Interviewer: How does an antibody grip a surface that mixes greasy methionines and aromatic rings with charged side chains and exposed loop backbone? That is the problem on this DUF3106 domain-containing protein from Alteromonadales.

The target: MKIRFAFLSLFIVVRGAVAASELGPPEGVSEEDWKAYLNLKKDRKAMLKKRFENELRIAPPLPPWKKHPDHQSGSMFWRMGVGEEYLTDYFSVYLKYASDDELKAYKLKYPAPRGWQDWYKEN

The starting Fv: VH: EVQLQESGPGLVQPSQSLSITCTVSGFFLEDYAIHWVRQSPGKGLEWLGVIFTYGRPQYNAAFISRLSISKDNSKSQVFFKMNSLQTNDTAIYFCVRTDRENFIMEYWGQGTLVTVSA VL: DVLMTQTPLSLPVSLGDQASISCRSSQTLVDSDGDNYLEWYLQKPGQSPKLLIYKASNRFSGVPDRFSGSGSGTDFTLKISRVEAADLGVYYCFQLLYESYTFGGGTKLEIK

A model of the two together, with the target as the first chain:
């Protein structure tokens, strides 16, 4: 099993869980480790959906430029650690699961500054 | 054990598009950001862009109008597409894995030569 | 964009010499966290670049202690206290603070 990021001592890998089951393990990874990986992805996906339903829908997260205004979109803060976690586990989750009406209101309340505008284009 | 391998067309005509696939092994793609870097005799090393763990790319401003980076975590593949190639886009193209701790370009693919010739 | 200027472009040495390579950026590389986002890479002939130094002064795992990085803000230096044959190649500095990351032009370390 590959060494994972310190804040994620757990293997936090959710994206593509359904599609990943269509492929065998990457070269150099055992079948047993691959199965454990797929289970962790499934469990994490479920956890993030529950976070949206129980927390983020009720109290929408501040967008990155409000939560950490002293860190530009290209800064190292967002590429690892707590900044990366905020993007993957909070902001992206809200953008993914919020309804069209919720997103419309959210985007109106929090206009994206330069460097963040592309985040709104895919949702 | 960690490996990245670029697969590209070799030869491209001017004004055509370039597509390169980076296939990774020995790690889970969704856990690491992947950079694209090229090397040419005239310009040395040039950073082209990165795709983050959360699936968003960031591009070198000089390439943003013609470059697209995407990935499929389930296939362990990163996709590089650059439009409107010219002869000065002739280069060796690399995909590069970061580390998680310090965002370092730690593991480099072997590179794939792309020649743009009329 | 941040311009990265390396000097010299070519540095001829004898084995055992000390070598010093300069990298200057057109904008500060210090982030709000106080760290300098400047890296040094070595590319040997026929190989991919390999990381030597990150955050201006931290040696990457397995890099000999004869390599040292120093500097802050806009001026950075890589020193090799005693050049070995394995150290020959092209050295690049690299900044990753701003949205377009940029390499320096390279410094070729070669035998006199």

Designer: Every structure and binding effect here is predicted from modelled interfaces, not measured. HC and LC mark the antibody's heavy and light chains, each numbered sequentially; target residues carry no chain label.

Interviewer: Weaker or stronger: the binder with LC Y98→Q, in CDR-L3?

Designer: The starting design has no reliable pose to read contacts from. The prediction is neither, and the variant is just as hard to place, so the parent sequence stays.

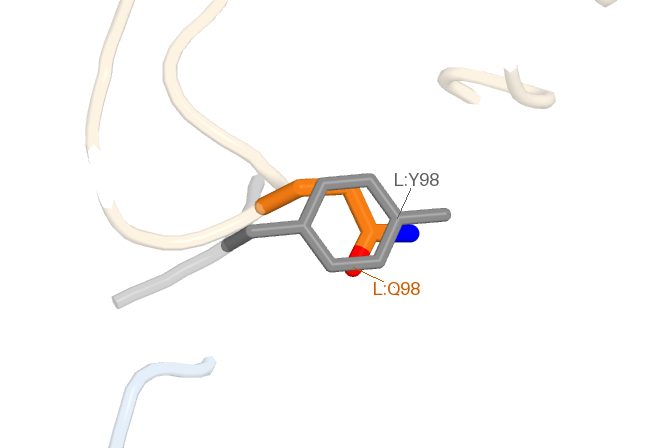
LC Y98→Q, with the old side chain gray and the new orange; target residues, blue elsewhere, are too distant to draw. Throughout, dashed lines are the polar contacts of just the one model drawn; the text counts only contacts that most of the models share.

Interviewer: Before I order HC F28→I and E30→D in CDR-H1, with HC F52→E in CDR-H2, do they hurt binding?

Designer: No, they're predicted to help, and this becomes the parent sequence. A pose emerges: HC I28 nestles against V29, W34 and Y37, HC D30 hydrogen-bonds to Y37 and pairs with K41, and HC E52 forms a salt bridge with R79. Nonpolar fit and charge matching may both contribute.

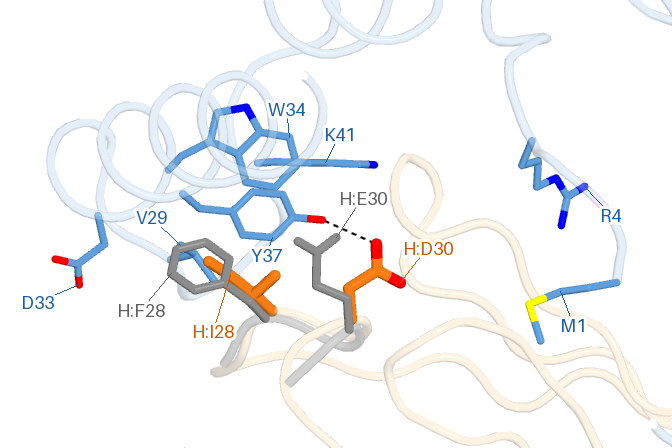
HC F28→I and E30→D near target V29, W34, Y37 and K41.

Interviewer: Is HC I28→P with LC L96→I worth synthesizing for tighter binding?

Designer: HC I28 covers that nonpolar patch, and LC L96, in CDR-L3, rests on M76. No, predicted binding is far worse, with no dependable pose. Proline may distort CDR-H1, though the changes aren't separated.

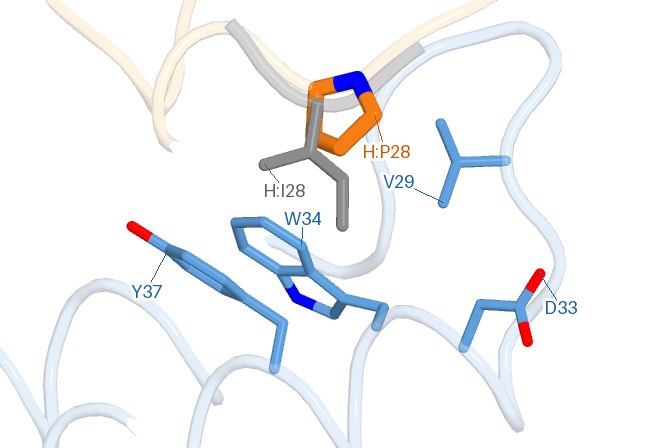
HC I28→P laid onto the parent's pose, beside target V29, W34 and Y37.

Interviewer: Weaker or stronger with HC D31→M?

Designer: This CDR-H1 aspartate only grazes target Y37. Stronger, by prediction, so we keep it. Methionine lies against the ring, probably a better partner for it than a carboxylate. The pose also shifts, and LC E99 gains a salt bridge with R79.

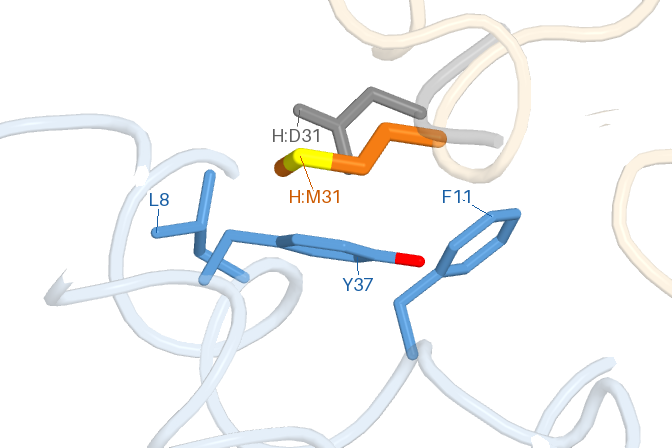
HC D31→M with target L8, F11 and Y37.

Interviewer: Before I order LC Y101→Q, does it hurt?

Designer: That CDR-L3 tyrosine leans on R79 and hydrogen-bonds to it and to the G74 backbone. No, the change actually helps in the model, and carries forward. Glutamine hardly reaches R79, and both salt bridges to that arginine disappear. But in the shifted pose, the LC L96 and L97 backbones bond to R79 and M76 respectively, and HC Q58 meets G74. Perhaps removing the ring lets the loop settle better.

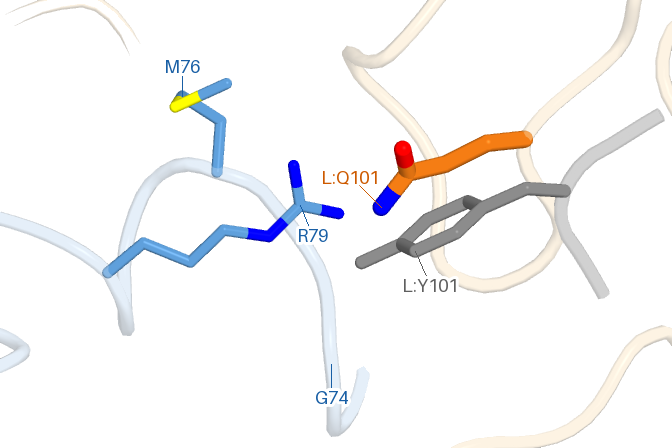
LC Y101→Q with target G74, M76 and R79.

Interviewer: Is a design with HC G26→F, HC I28→P and LC Y37→G worth making?

Designer: HC G26 bonds backbone to backbone with E27, HC I28 holds its patch, and LC Y37, in CDR-L1, touches M76. No, it's expected to bind far worse, and no trustworthy pose remains. Proline is again a suspect, but losing the glycine's flexibility or the tyrosine's ring could also matter.

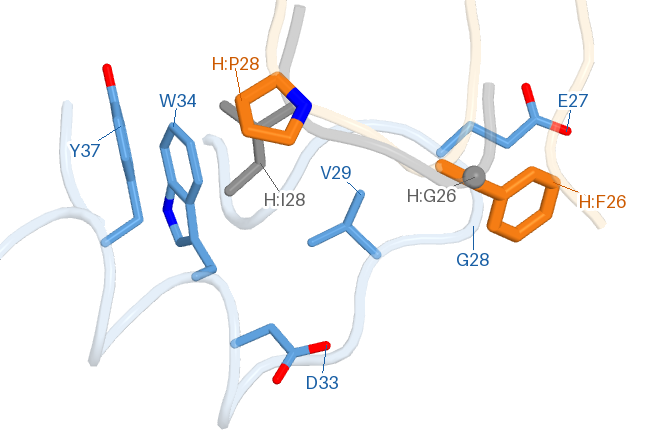
HC G26→F and I28→P laid onto the parent's pose, near target E27, V29, W34 and Y37.

Interviewer: Weaker or stronger with LC D31→L and E99→T?

Designer: LC D31, in CDR-L1, brushes M76, while LC E99 lies against S73 and G74. Modelled binding is stronger, and both join the parent sequence. Leucine presses on M76, threonine hydrogen-bonds to Q72 and the S73 backbone, and HC E52 regains R79. Each plausibly suits its neighbours better than an acid does.

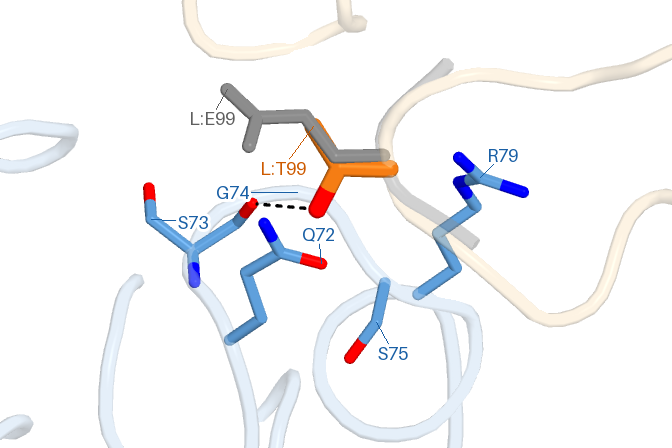
LC E99→T with target Q72, S73 and G74.

Interviewer: Would ordering HC Y54→P with LC Y37→A and L96→I cost me binding?

Designer: HC Y54, in CDR-H2, contacts L87 and W119; LC Y37 covers M76 and M80; LC L96 meets M76 and R79. Yes, predicted binding suffers. The pose moves, proline finds no lasting contact, and alanine scarcely reaches M76. Isoleucine preserves the leucine's contacts, so the missing rings are the likelier cause.

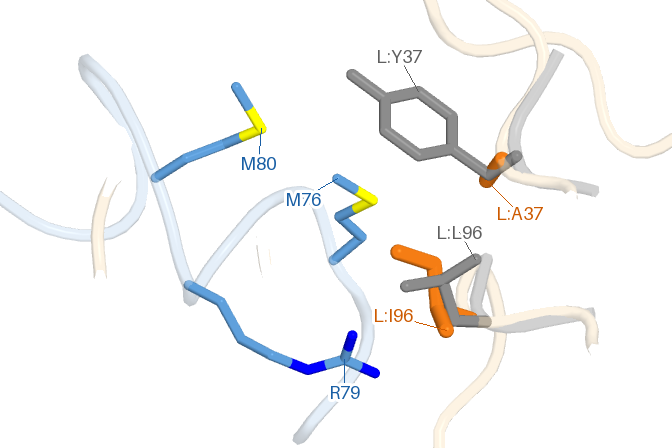
LC L96→I and Y37→A with target M76, R79 and M80.

Interviewer: Is LC Y98→Q worth synthesizing on the present parent sequence?

Designer: Here the tyrosine skims S75 and R79. Probably not; computed binding looks unchanged, so we leave it out. Glutamine bonds to Q72 and the S73 backbone, but as the pose shifts, LC T99 trades its Q72 bond for bonds to G74, and LC L96 lets go of R79. Gains and losses seem to cancel.

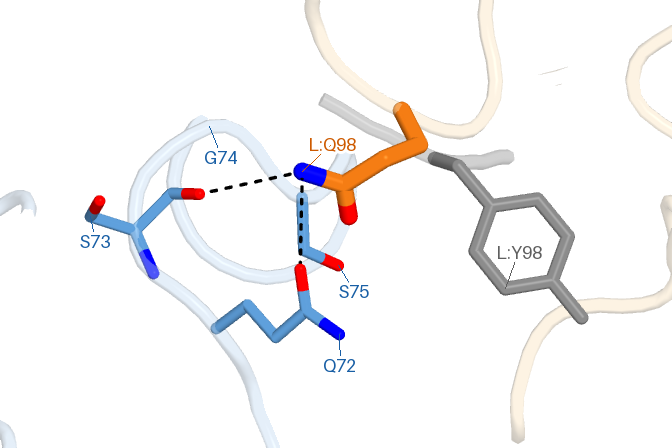
LC Y98→Q beside target Q72 through S75.

Interviewer: Weaker or stronger with HC Y54→E and LC L97→H?

Designer: The tyrosine sits on L87 and W119, and the leucine bonds backbone to backbone with M76. Weaker, the model says. Histidine retains that bond, while glutamate merely grazes F11, which points to lost aromatic packing without proving it.

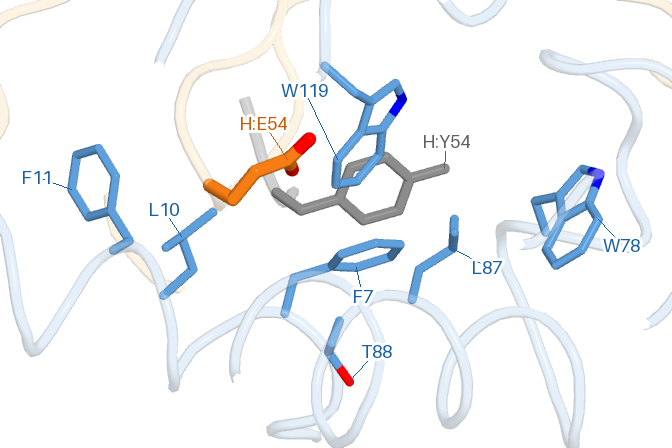
HC Y54→E with target F11, L87 and W119.

Interviewer: Before LC L97→F goes on the order sheet, does it hurt?

Designer: That leucine's contact is just the M76 backbone bond. Yes, binding is predicted to suffer. Phenylalanine adds packing against S75 and M76, but the pose shifts, separating HC E52 from R79, HC Y54 from W119 and HC Q58 from G74. The extra bulk apparently costs the heavy chain more than it gains locally.

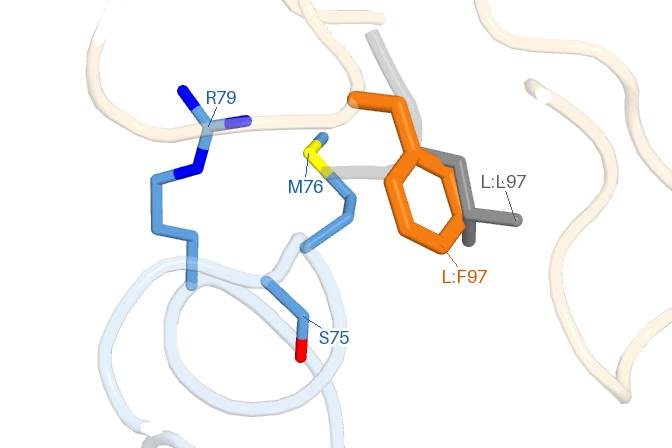
LC L97→F with target S75, M76 and R79.

Interviewer: Is HC E101→K worth making?

Designer: This CDR-H3 glutamate has no consistent partner on the target. Probably not; predicted binding is about the same, so the parent sequence stands. Lysine finds no partner either, which may be why reversing the charge matters so little.

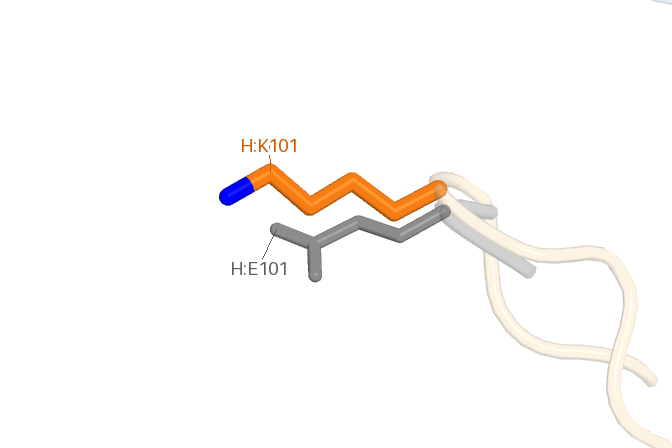
HC E101→K, with no target residue near enough to draw.

Interviewer: Weaker or stronger with HC T53→Y and LC Y98→Q?

Designer: HC T53, in CDR-H2, makes no lasting contact, and LC Y98 skims S75 and R79. Stronger in the prediction, and we keep both. The new tyrosine lies against E84 and hydrogen-bonds to it, while glutamine bonds to Q72 and the S73 and S75 backbones in a shifted pose. Since the glutamine alone is neutral, HC Y53 probably supplies the gain, by itself or in partnership.

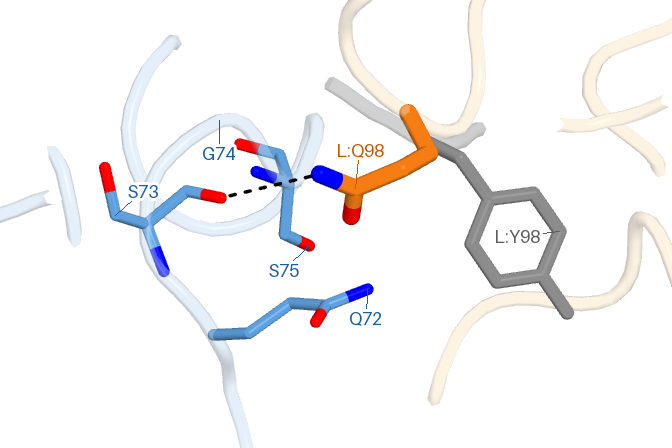
LC Y98→Q with target Q72, S73, G74 and S75.

Interviewer: Does HC Y32→F hurt, if I order it?

Designer: This CDR-H1 tyrosine doesn't steadily engage the target. No, the change is computed to be essentially neutral, and isn't adopted. Phenylalanine doesn't engage either, so the hydroxyl seems unimportant.

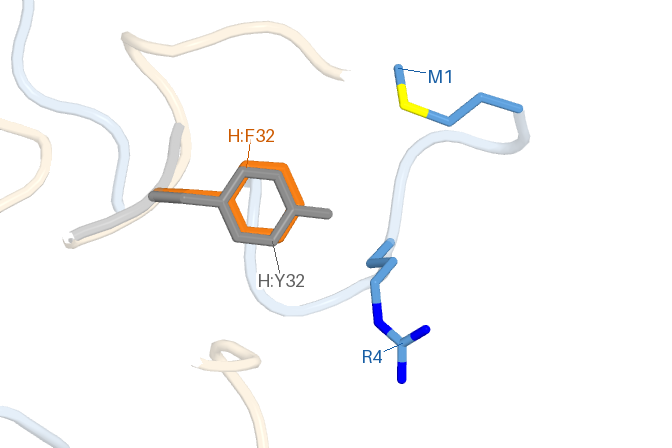
HC Y32→F with target M1 and R4.

Interviewer: Which design is best overall?

Designer: The one that adds HC T53→Y and LC Y98→Q, with a confidently modelled interface and far better predicted binding than the start: VH: EVQLQESGPGLVQPSQSLSITCTVSGFILDMYAIHWVRQSPGKGLEWLGVIEYYGRPQYNAAFISRLSISKDNSKSQVFFKMNSLQTNDTAIYFCVRTDRENFIMEYWGQGTLVTVSA VL: DVLMTQTPLSLPVSLGDQASISCRSSQTLVLSDGDNYLEWYLQKPGQSPKLLIYKASNRFSGVPDRFSGSGSGTDFTLKISRVEAADLGVYYCFQLLQTSQTFGGGTKLEIK

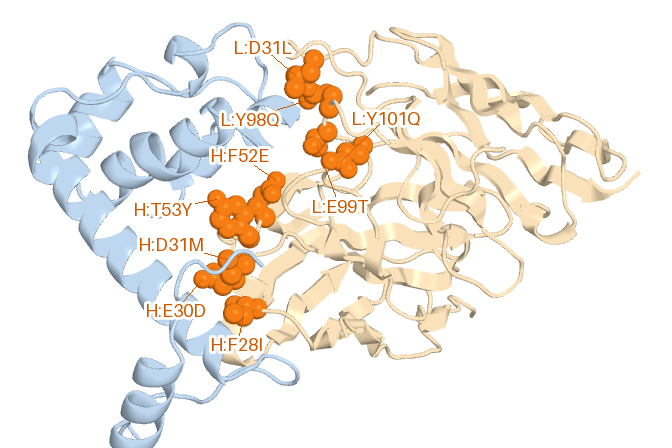
The final complex, with the target pale blue, the binder pale orange and side chains differing from the start as orange spheres.

Interviewer: So what does this target want?

Designer: The predictions favor nonpolar cover on two patches: HC I28 and M31 around target Y37, and LC L31, LC Y37, LC L96 and HC F103 around target M76. They favor complementary charges, with HC D30 facing K41, HC E52 facing R79 and HC R100 facing E84. Tyrosines suit CDR-H2, where HC Y53 meets E84 and HC Y54 ends up against T88. The target's Q72 to S75 loop takes neutral hydrogen-bonding partners, LC Q98 and T99.

They disfavor a bulky ring replacing LC L97. They also argue against proline replacing HC I28 and against stripping the rings from HC Y54 or LC Y37, though those warnings come only from combined changes.